# Redesigning a minibinder for an Amycolatopsis DUF6292 domain-containing protein

Target sequence: MSSVVDFGNDIGYRLSRALRGYLSVTARAVGVGWESCTVDLDEPVSAYIALDWRLARFPGRDVALLWDEVNGWAVAVEEPGGERAIVLAYLGGDRLVPEPASVVALLAAVRADDHSIGQPDPPGLRRSGRHEELLDCFRIAGDALRSNSSPA

Starting binder: SKFNVEEELEKIEDEDIRESARNLIKSMGDPSYEYAKPLLEFYAASDEDEDEALEKLIEFEKNQ

Predicted structure:
């Protein structure tokens, strides 16, 4: 395809690889496959995982996981037709790219109507853009504790 | 006979991509070799082969 002139070096290629790999693993962890995932590398970089079940308290609405480079993970329900989503909870914390198990835990909490995990407001973990900084979020080990002495 | 993550990671030439893969593997705990291998092959694919490598990973996931 476009292998003649421009390949291999730009930051978009690295982001695509990192995000797609992470999404593949995370989708499997929450019980679906890549066919349920969508990636949009335009700013703000975002991703979406369609789930195949619904919450009794939101009849007629499919549940989805949303991720974006500013707010990280969120659980949402889709309006009929799938054109808009209503966020039920953001994962929060200080990790834009958390362990897949953290996403599973957020989903389980929302499904149980358990408000001890997640938060209603978008956490604003970073500004959109600055793709080198975003790529670093995928490179940083995920086992650091949330022991920051200066919460926002 | 044992799964060797470091050996497979060394096949990923781009440092940013390699470290992203390393972080993901760590976040998964102790993934089976059967799953970790196609995942790391996706990370190691050339830019022009990325879509094909992703399709192979997806196919593997569907058969599990």
């Amino acid at each position: 395809m476009s292998s003649v002139v421009d390949f291999g070096n730009d930051i978009g290629y690295r982001l695509s690889r990192a995000l797609r790999g992470y999404l593949s693993v995370t989708a499997r962890a929450v019980g679906v496959g890549w066919e349920s995932c969508t990636v949009d590398l335009d700013e703000p970089v975002s991703a979406y995982i369609a789930l195949d079940w619904r919450l009794a308290r939101f009849p007629g609405r499919d549940v989805a996981l949303l991720w974006d480079e500013v707010n990280g993970w969120a659980v949402a329900v889709e309006e009929p037709g799938g054109e808009r989503a209503i966020v039920l909870a953001y994962l929060g914390g200080d990790r834009l790219v958390p362990e897949p198990a953290s996403v599973v835990a957020l989903l389980a909490a929302v499904r149980a109507d358990d408000h001890s995990i997640g938060q209603p407001d978008p956490p604003g973990l970073r500004r959109s853009g600055r793709h080198e900084e975003l790529l670093d979020c995928f490179r940083i080990a995920g086992d650091a504790l949330r022991s920051n002495s200066s919460p926002a | 006979s044992k799964f060797n993550v470091e050996e497979e990671l060394e096949k990923i030439e781009d440092e940013d991509i390699r470290e992203s893969a390393r972080n993901l593997i760590k976040s998964m705990g102790d993934p089976s070799y059967e799953y970790a291998k196609p995942l790391l092959e996706f990370y190691a694919a050339s830019d022009e082969d990325e879509d094909e490598a992703l399709e192979k990973l997806i196919e593997f996931e569907k058969n599990q």

All structures here are computed, and every verdict on binding comes from a calculated assessment of the interface, not an experiment.

## S27V + D47V

Q: How does the starting binder fare with S27V + D47V?

A: Predicted affinity decreases sharply. S27 originally rests against target E99, and D47 against target Y13. With two greasy valines replacing these polar side chains, the binder has no reliably modelled position on the target, so neither substitution can be singled out.

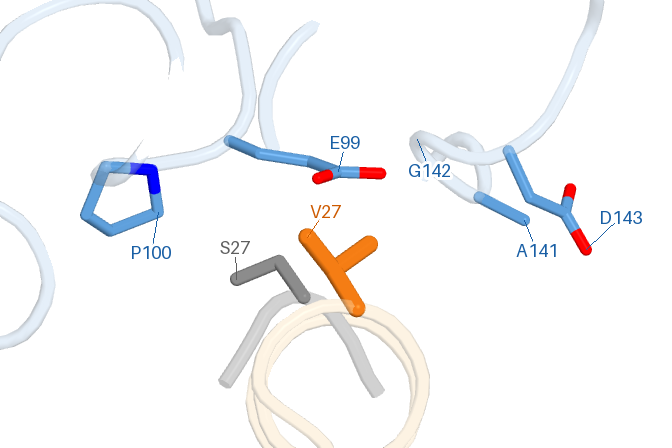
S27V near target E99 and P100, with the mutant overlaid on the earlier pose, the old side chain in gray, the new in orange and target residues in blue. Here and below, any dashes link polar atoms that lie close in one sampled model; the text goes by what most predictions agree on, which may be fewer bonds.

## E19R + S27D

Q: What happens with E19R + S27D?

A: This mutant is predicted to bind far worse than the start. E19 lies against target R139, and S27 against target E99. Each substitution could put like charges together, but that remains an inference because the new docking is uncertain.

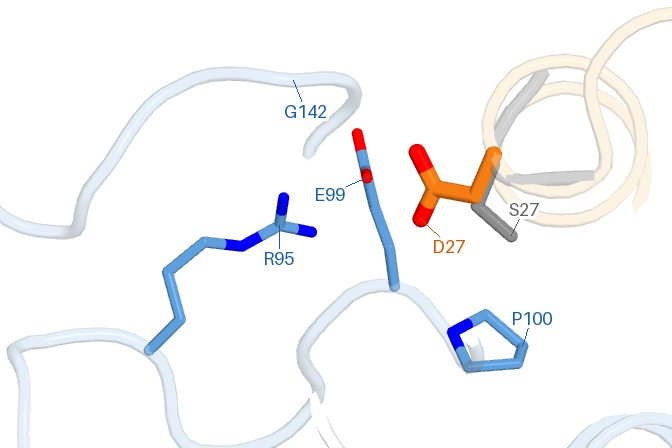
S27D with target R95, E99, P100 and G142.

## E61Q

Q: What does E61Q do in the binder's fourth helix?

A: Predicted affinity increases. E61 only grazes target S24, R28 and W34. Q61 hydrogen-bonds to target S24, makes a backbone hydrogen bond with R28 and packs against that arginine, although binder Y35 loses contact with target V25. An amide can donate as well as accept hydrogen bonds, which may suit this spot better than a carboxylate. E61Q is carried forward.

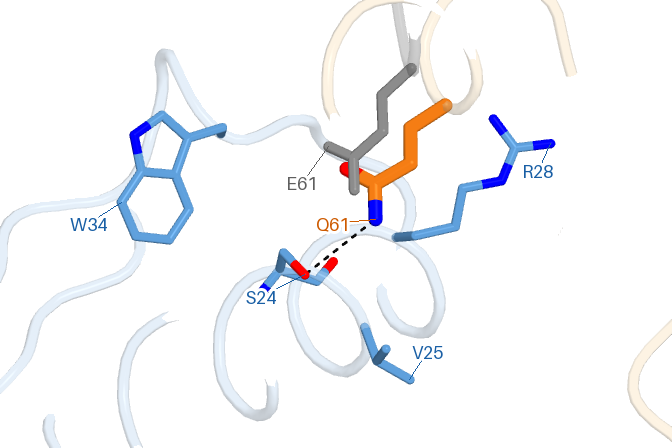
E61Q with target S24, V25, R28 and W34.

## Y43W + A44G

Q: How does Y43W + A44G compare with the best design so far?

A: It comes out far behind in the prediction. Y43 packs against target R17 and G21 and makes a backbone hydrogen bond with R17, which A44 merely brushes. The mutant yields no dependable pose. Tryptophan may be too bulky, or glycine may loosen the end of the third helix.

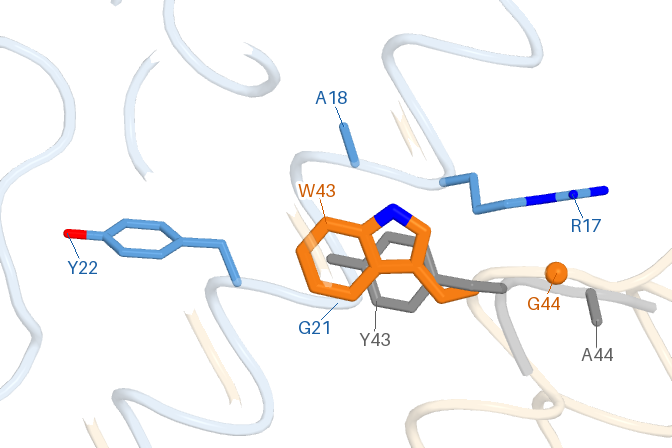
Y43W + A44G with target R17, A18, G21 and Y22.

## D16N + A44V

Q: What is the effect of D16N + A44V?

A: The mutant is markedly inferior by the score. D16 forms salt bridges with target R14 and R139, despite sitting near the like-charged D136. N16 keeps the packing on target L135 and hydrogen-bonds to D136 and R139, but both bridges disappear. V44, like alanine, hardly reaches target R17. The lost charge is the likelier cause, though other contacts shift and the substitutions are not separated.

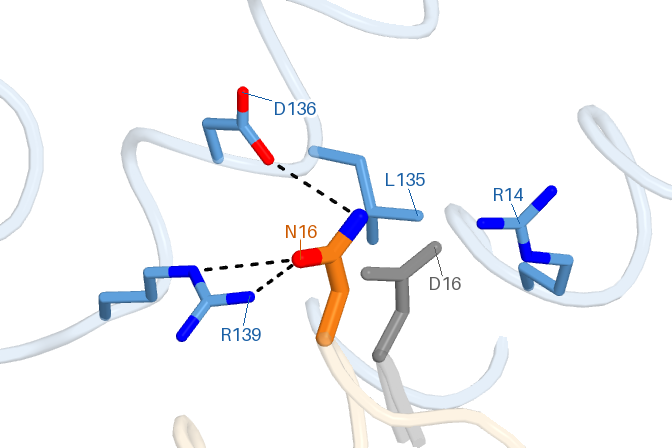
D16N with target R14, L135, D136 and R139.

## D16E + L24A

Q: Where does D16E + L24A land?

A: It lands far behind the best design so far in the prediction. E16 keeps the salt bridge to target R14 but loses the one to R139, and stays close to D136. L24 packs against target Y22 and V25, whereas A24 scarcely reaches V25. A longer acid may fit poorly between the arginines, and alanine leaves a hydrophobic patch largely uncovered. Either could matter.

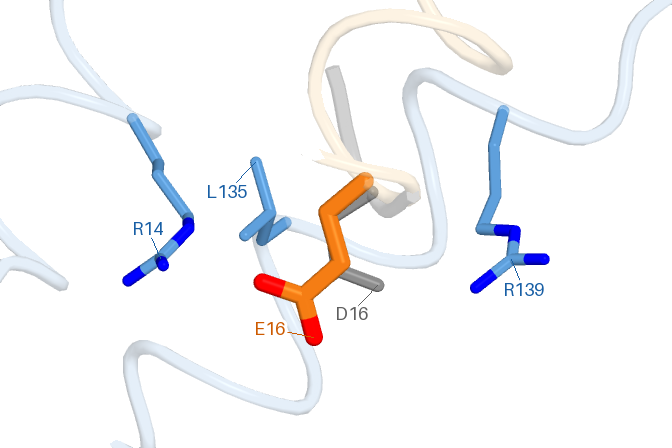
D16E with target R14, L135 and R139.

## E15D + I58V

Q: What comes of shortening two side chains with E15D + I58V?

A: Predicted affinity is essentially unchanged. D15 gives up the salt bridge that E15 makes with target R139, while V58 packs against target W34 as isoleucine does. Binder E50 gains packing on target R20. The bridge from position 15 seems dispensable, at least in this pairing. Neither substitution is kept.

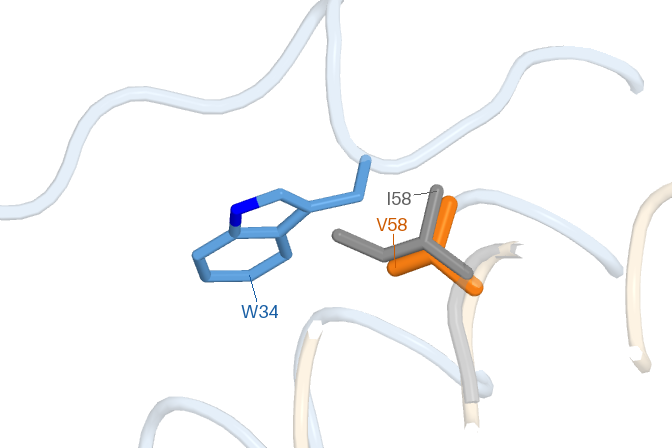
I58V with target W34.

## D14E + A44Y

Q: How does the binder respond to D14E + A44Y?

A: It is predicted to bind much worse. D14, in a loop, packs against target R14 and forms a salt bridge with it, while A44 sits just at the edge of target R17. The longer acid could misplace the bridge, or tyrosine could crowd its surroundings, but the modelled pose is too uncertain to tell.

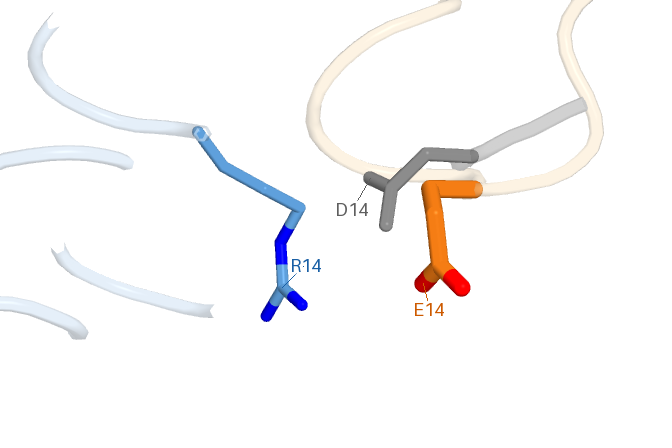
D14E with target R14.

## I17L + L54F

Q: What do the hydrophobic swaps I17L + L54F bring?

A: The pair comes out ahead in the prediction. Binder position 17 keeps its packing on target R14 and R17 and trades Y13 for A18. L54 packs only against target W34, whereas F54 also reaches R20 and S24. A flat ring plausibly fills the space between arginine and tryptophan better. Binder D47 also gains a salt bridge to target R17, while N23 loses its hydrogen bond to the backbone of target F138. The credit cannot be divided, and both substitutions join E61Q.

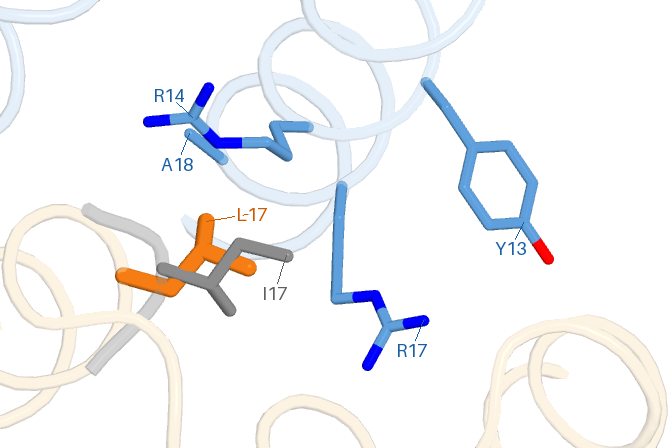
I17L with target Y13, R14, R17 and A18.

## I58F

Q: What happens when I58F adds another ring near target W34?

A: Predicted affinity decreases. F58 retains the isoleucine's contact with target W34 and adds target E35. Nearby, binder Q61 stops packing against target R28 but gains a hydrogen bond to the backbone of S24, and binder Y35 picks up target V25 and R28. The contacts offer no clear explanation, though the larger ring may disturb its neighbours. Isoleucine stays.

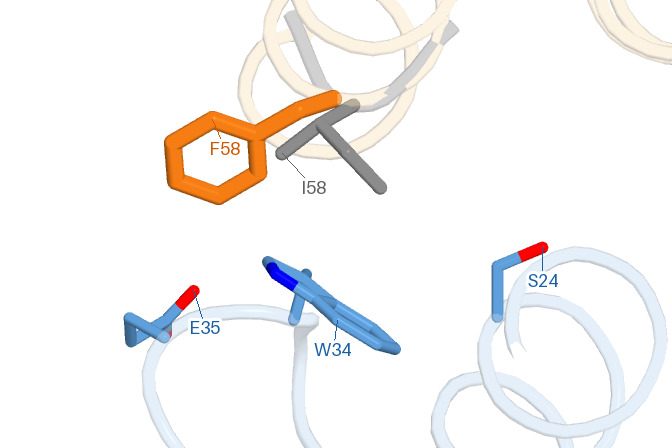
I58F with target S24, W34 and E35.

## L24N + L39E

Q: How does L24N + L39E, replacing two leucines with polar residues, turn out?

A: The mutant is far inferior by the score. In the best design so far, L24 covers target Y22, V25 and P100, and L39 also rests on V25. N24 hydrogen-bonds to the backbone of target G21 but keeps only the V25 packing, and E39 makes just glancing contacts. Binder Q61 also loses its hydrogen bond to target S24. One new polar contact probably cannot repay the lost hydrophobic cover.

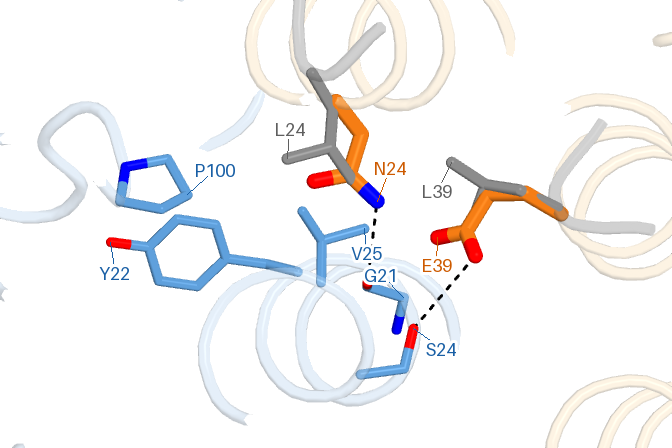
L24N + L39E with target G21, Y22, S24, V25 and P100.

## L24I + F42L

Q: What about L24I + F42L, where both positions stay hydrophobic?

A: Predicted affinity decreases steeply. I24 touches the same target residues as leucine: Y22, V25 and P100. F42, however, spans target R17, R20 and G21 and makes a backbone hydrogen bond with R17, while L42 only skims R17 and G21. Binder Y43 loses its own backbone hydrogen bond with R17, although E50 gains hydrogen bonds. This points to the missing ring, without ruling out a cost from isoleucine.

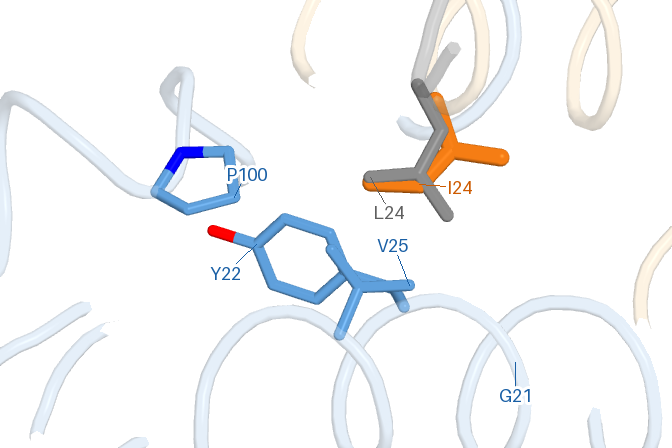
L24I with target G21, Y22, V25 and P100.

## Y35E + A36L

Q: What follows from Y35E + A36L in the third helix?

A: This mutant is predicted to bind better. Neither position holds a steady contact with the target, just before or after the change. Elsewhere, binder N23 regains its hydrogen bond to the backbone of target F138 and packs against R139, while binder E15 stops packing on R139. The benefit may be indirect, perhaps through how the binder's helices settle, but the contacts do not establish a cause. Both substitutions are carried forward.

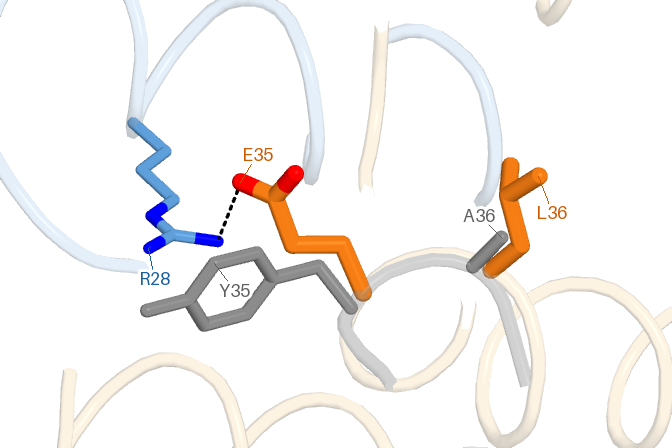
Y35E + A36L with target R28.

## K26I

Q: What does K26I do in the second helix?

A: It finishes about level with the best design so far in the prediction. K26 has no lasting contact with the target, and I26 only grazes target S149. A hydrophobic side chain presumably gains little with so little surface to bury. Lysine is retained.

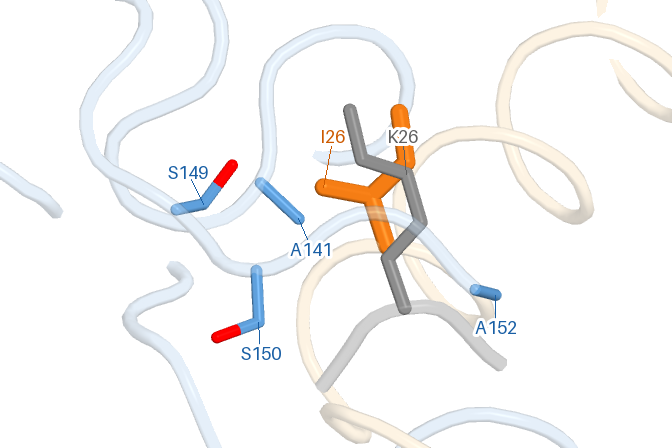
K26I with target A141, S149, S150 and A152.

## F54D

Q: How does F54D, an acid beside target R20, perform?

A: It is predicted to bind worse. D54 forms a salt bridge with target R20 but gives up the ring's packing on R20 and W34. Binder D47 also loses its salt bridge to target R17, and N23 and Y43 lose hydrogen bonds. Since binder E50 and D51 already pair with R20, another acid may be worth less than the packing it replaces. F54 stays.

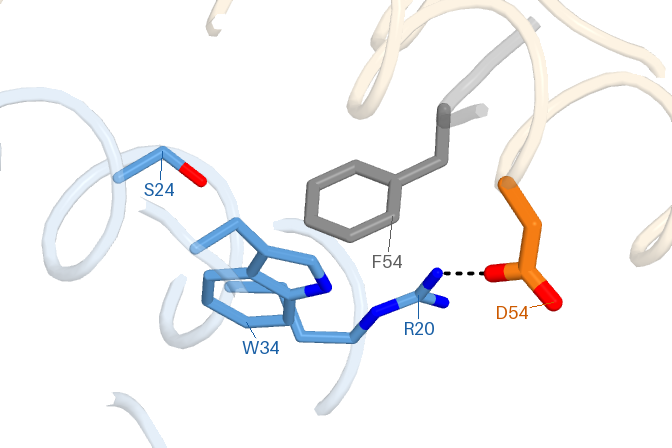
F54D with target R20, S24 and W34.

## F54H

Q: And how does F54H, a polar ring at the same position, compare?

A: It is inferior to the phenylalanine design by the score. H54 still packs against target R20 and W34 and adds hydrogen bonds to R20 and S24, so lost contacts do not account for the result. Together with F54D, it suggests that this site prefers a large nonpolar face, perhaps because polar groups are costly to pull out of water.

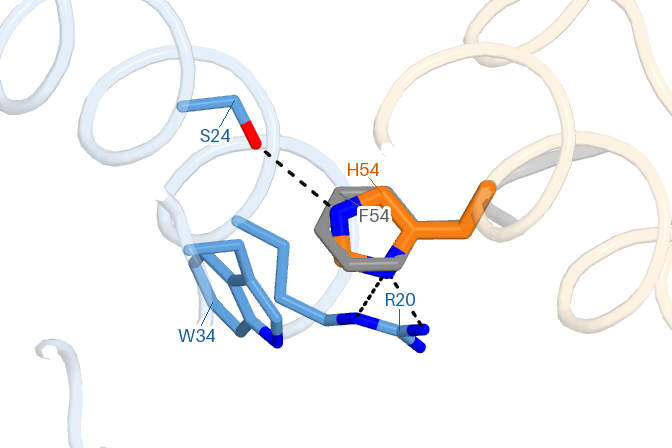
F54H with target R20, S24 and W34.

## The resulting design

The best design overall carries I17L + Y35E + A36L + L54F + E61Q. It has a confidently modelled interface and is predicted to bind far better than the start.

Final binder: SKFNVEEELEKIEDEDLRESARNLIKSMGDPSYEELKPLLEFYAASDEDEDEAFEKLIEFQKNQ

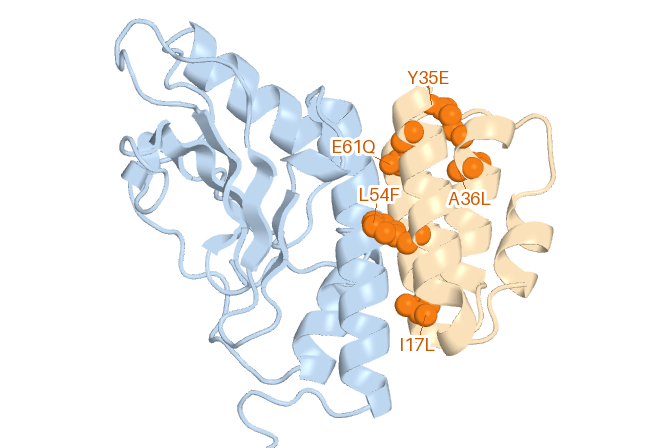
The final complex, with the target in pale blue, the binder in pale orange and side chains that differ from the start as orange spheres.

## What this target wants from a binder

The predictions favor acids facing the target's arginines. Binder D14 pairs with target R14, D16 bridges R14 and R139, and D47, E50 and D51 engage R17 and R20. Aspartate looks the safest choice at 14 and 16, although both positions were changed only alongside others.

Nonpolar packing carries much of the rest. The favored binder has L17 against target R14 and R17, leucines at 24 and 39 over the patch around target V25, and aromatic F42 and Y43 by target R17 and G21. Beside target W34, the predictions prefer phenylalanine at 54 and a modest aliphatic residue at 58. Glutamine at 61 suits target S24 and R28. E35 and L36 help as a pair without steady contact, while positions 15 and 26 appear more forgiving.

The predictions argue against polar residues at 54 and added bulk at 58. Paired substitutions also warn, less specifically, against shrinking F42, stripping hydrophobic cover from target V25, altering binder positions 27, 43 or 44, and placing like charges face to face. At this target, an extra hydrogen bond or salt bridge is not expected to make up for losing a well-placed nonpolar side chain.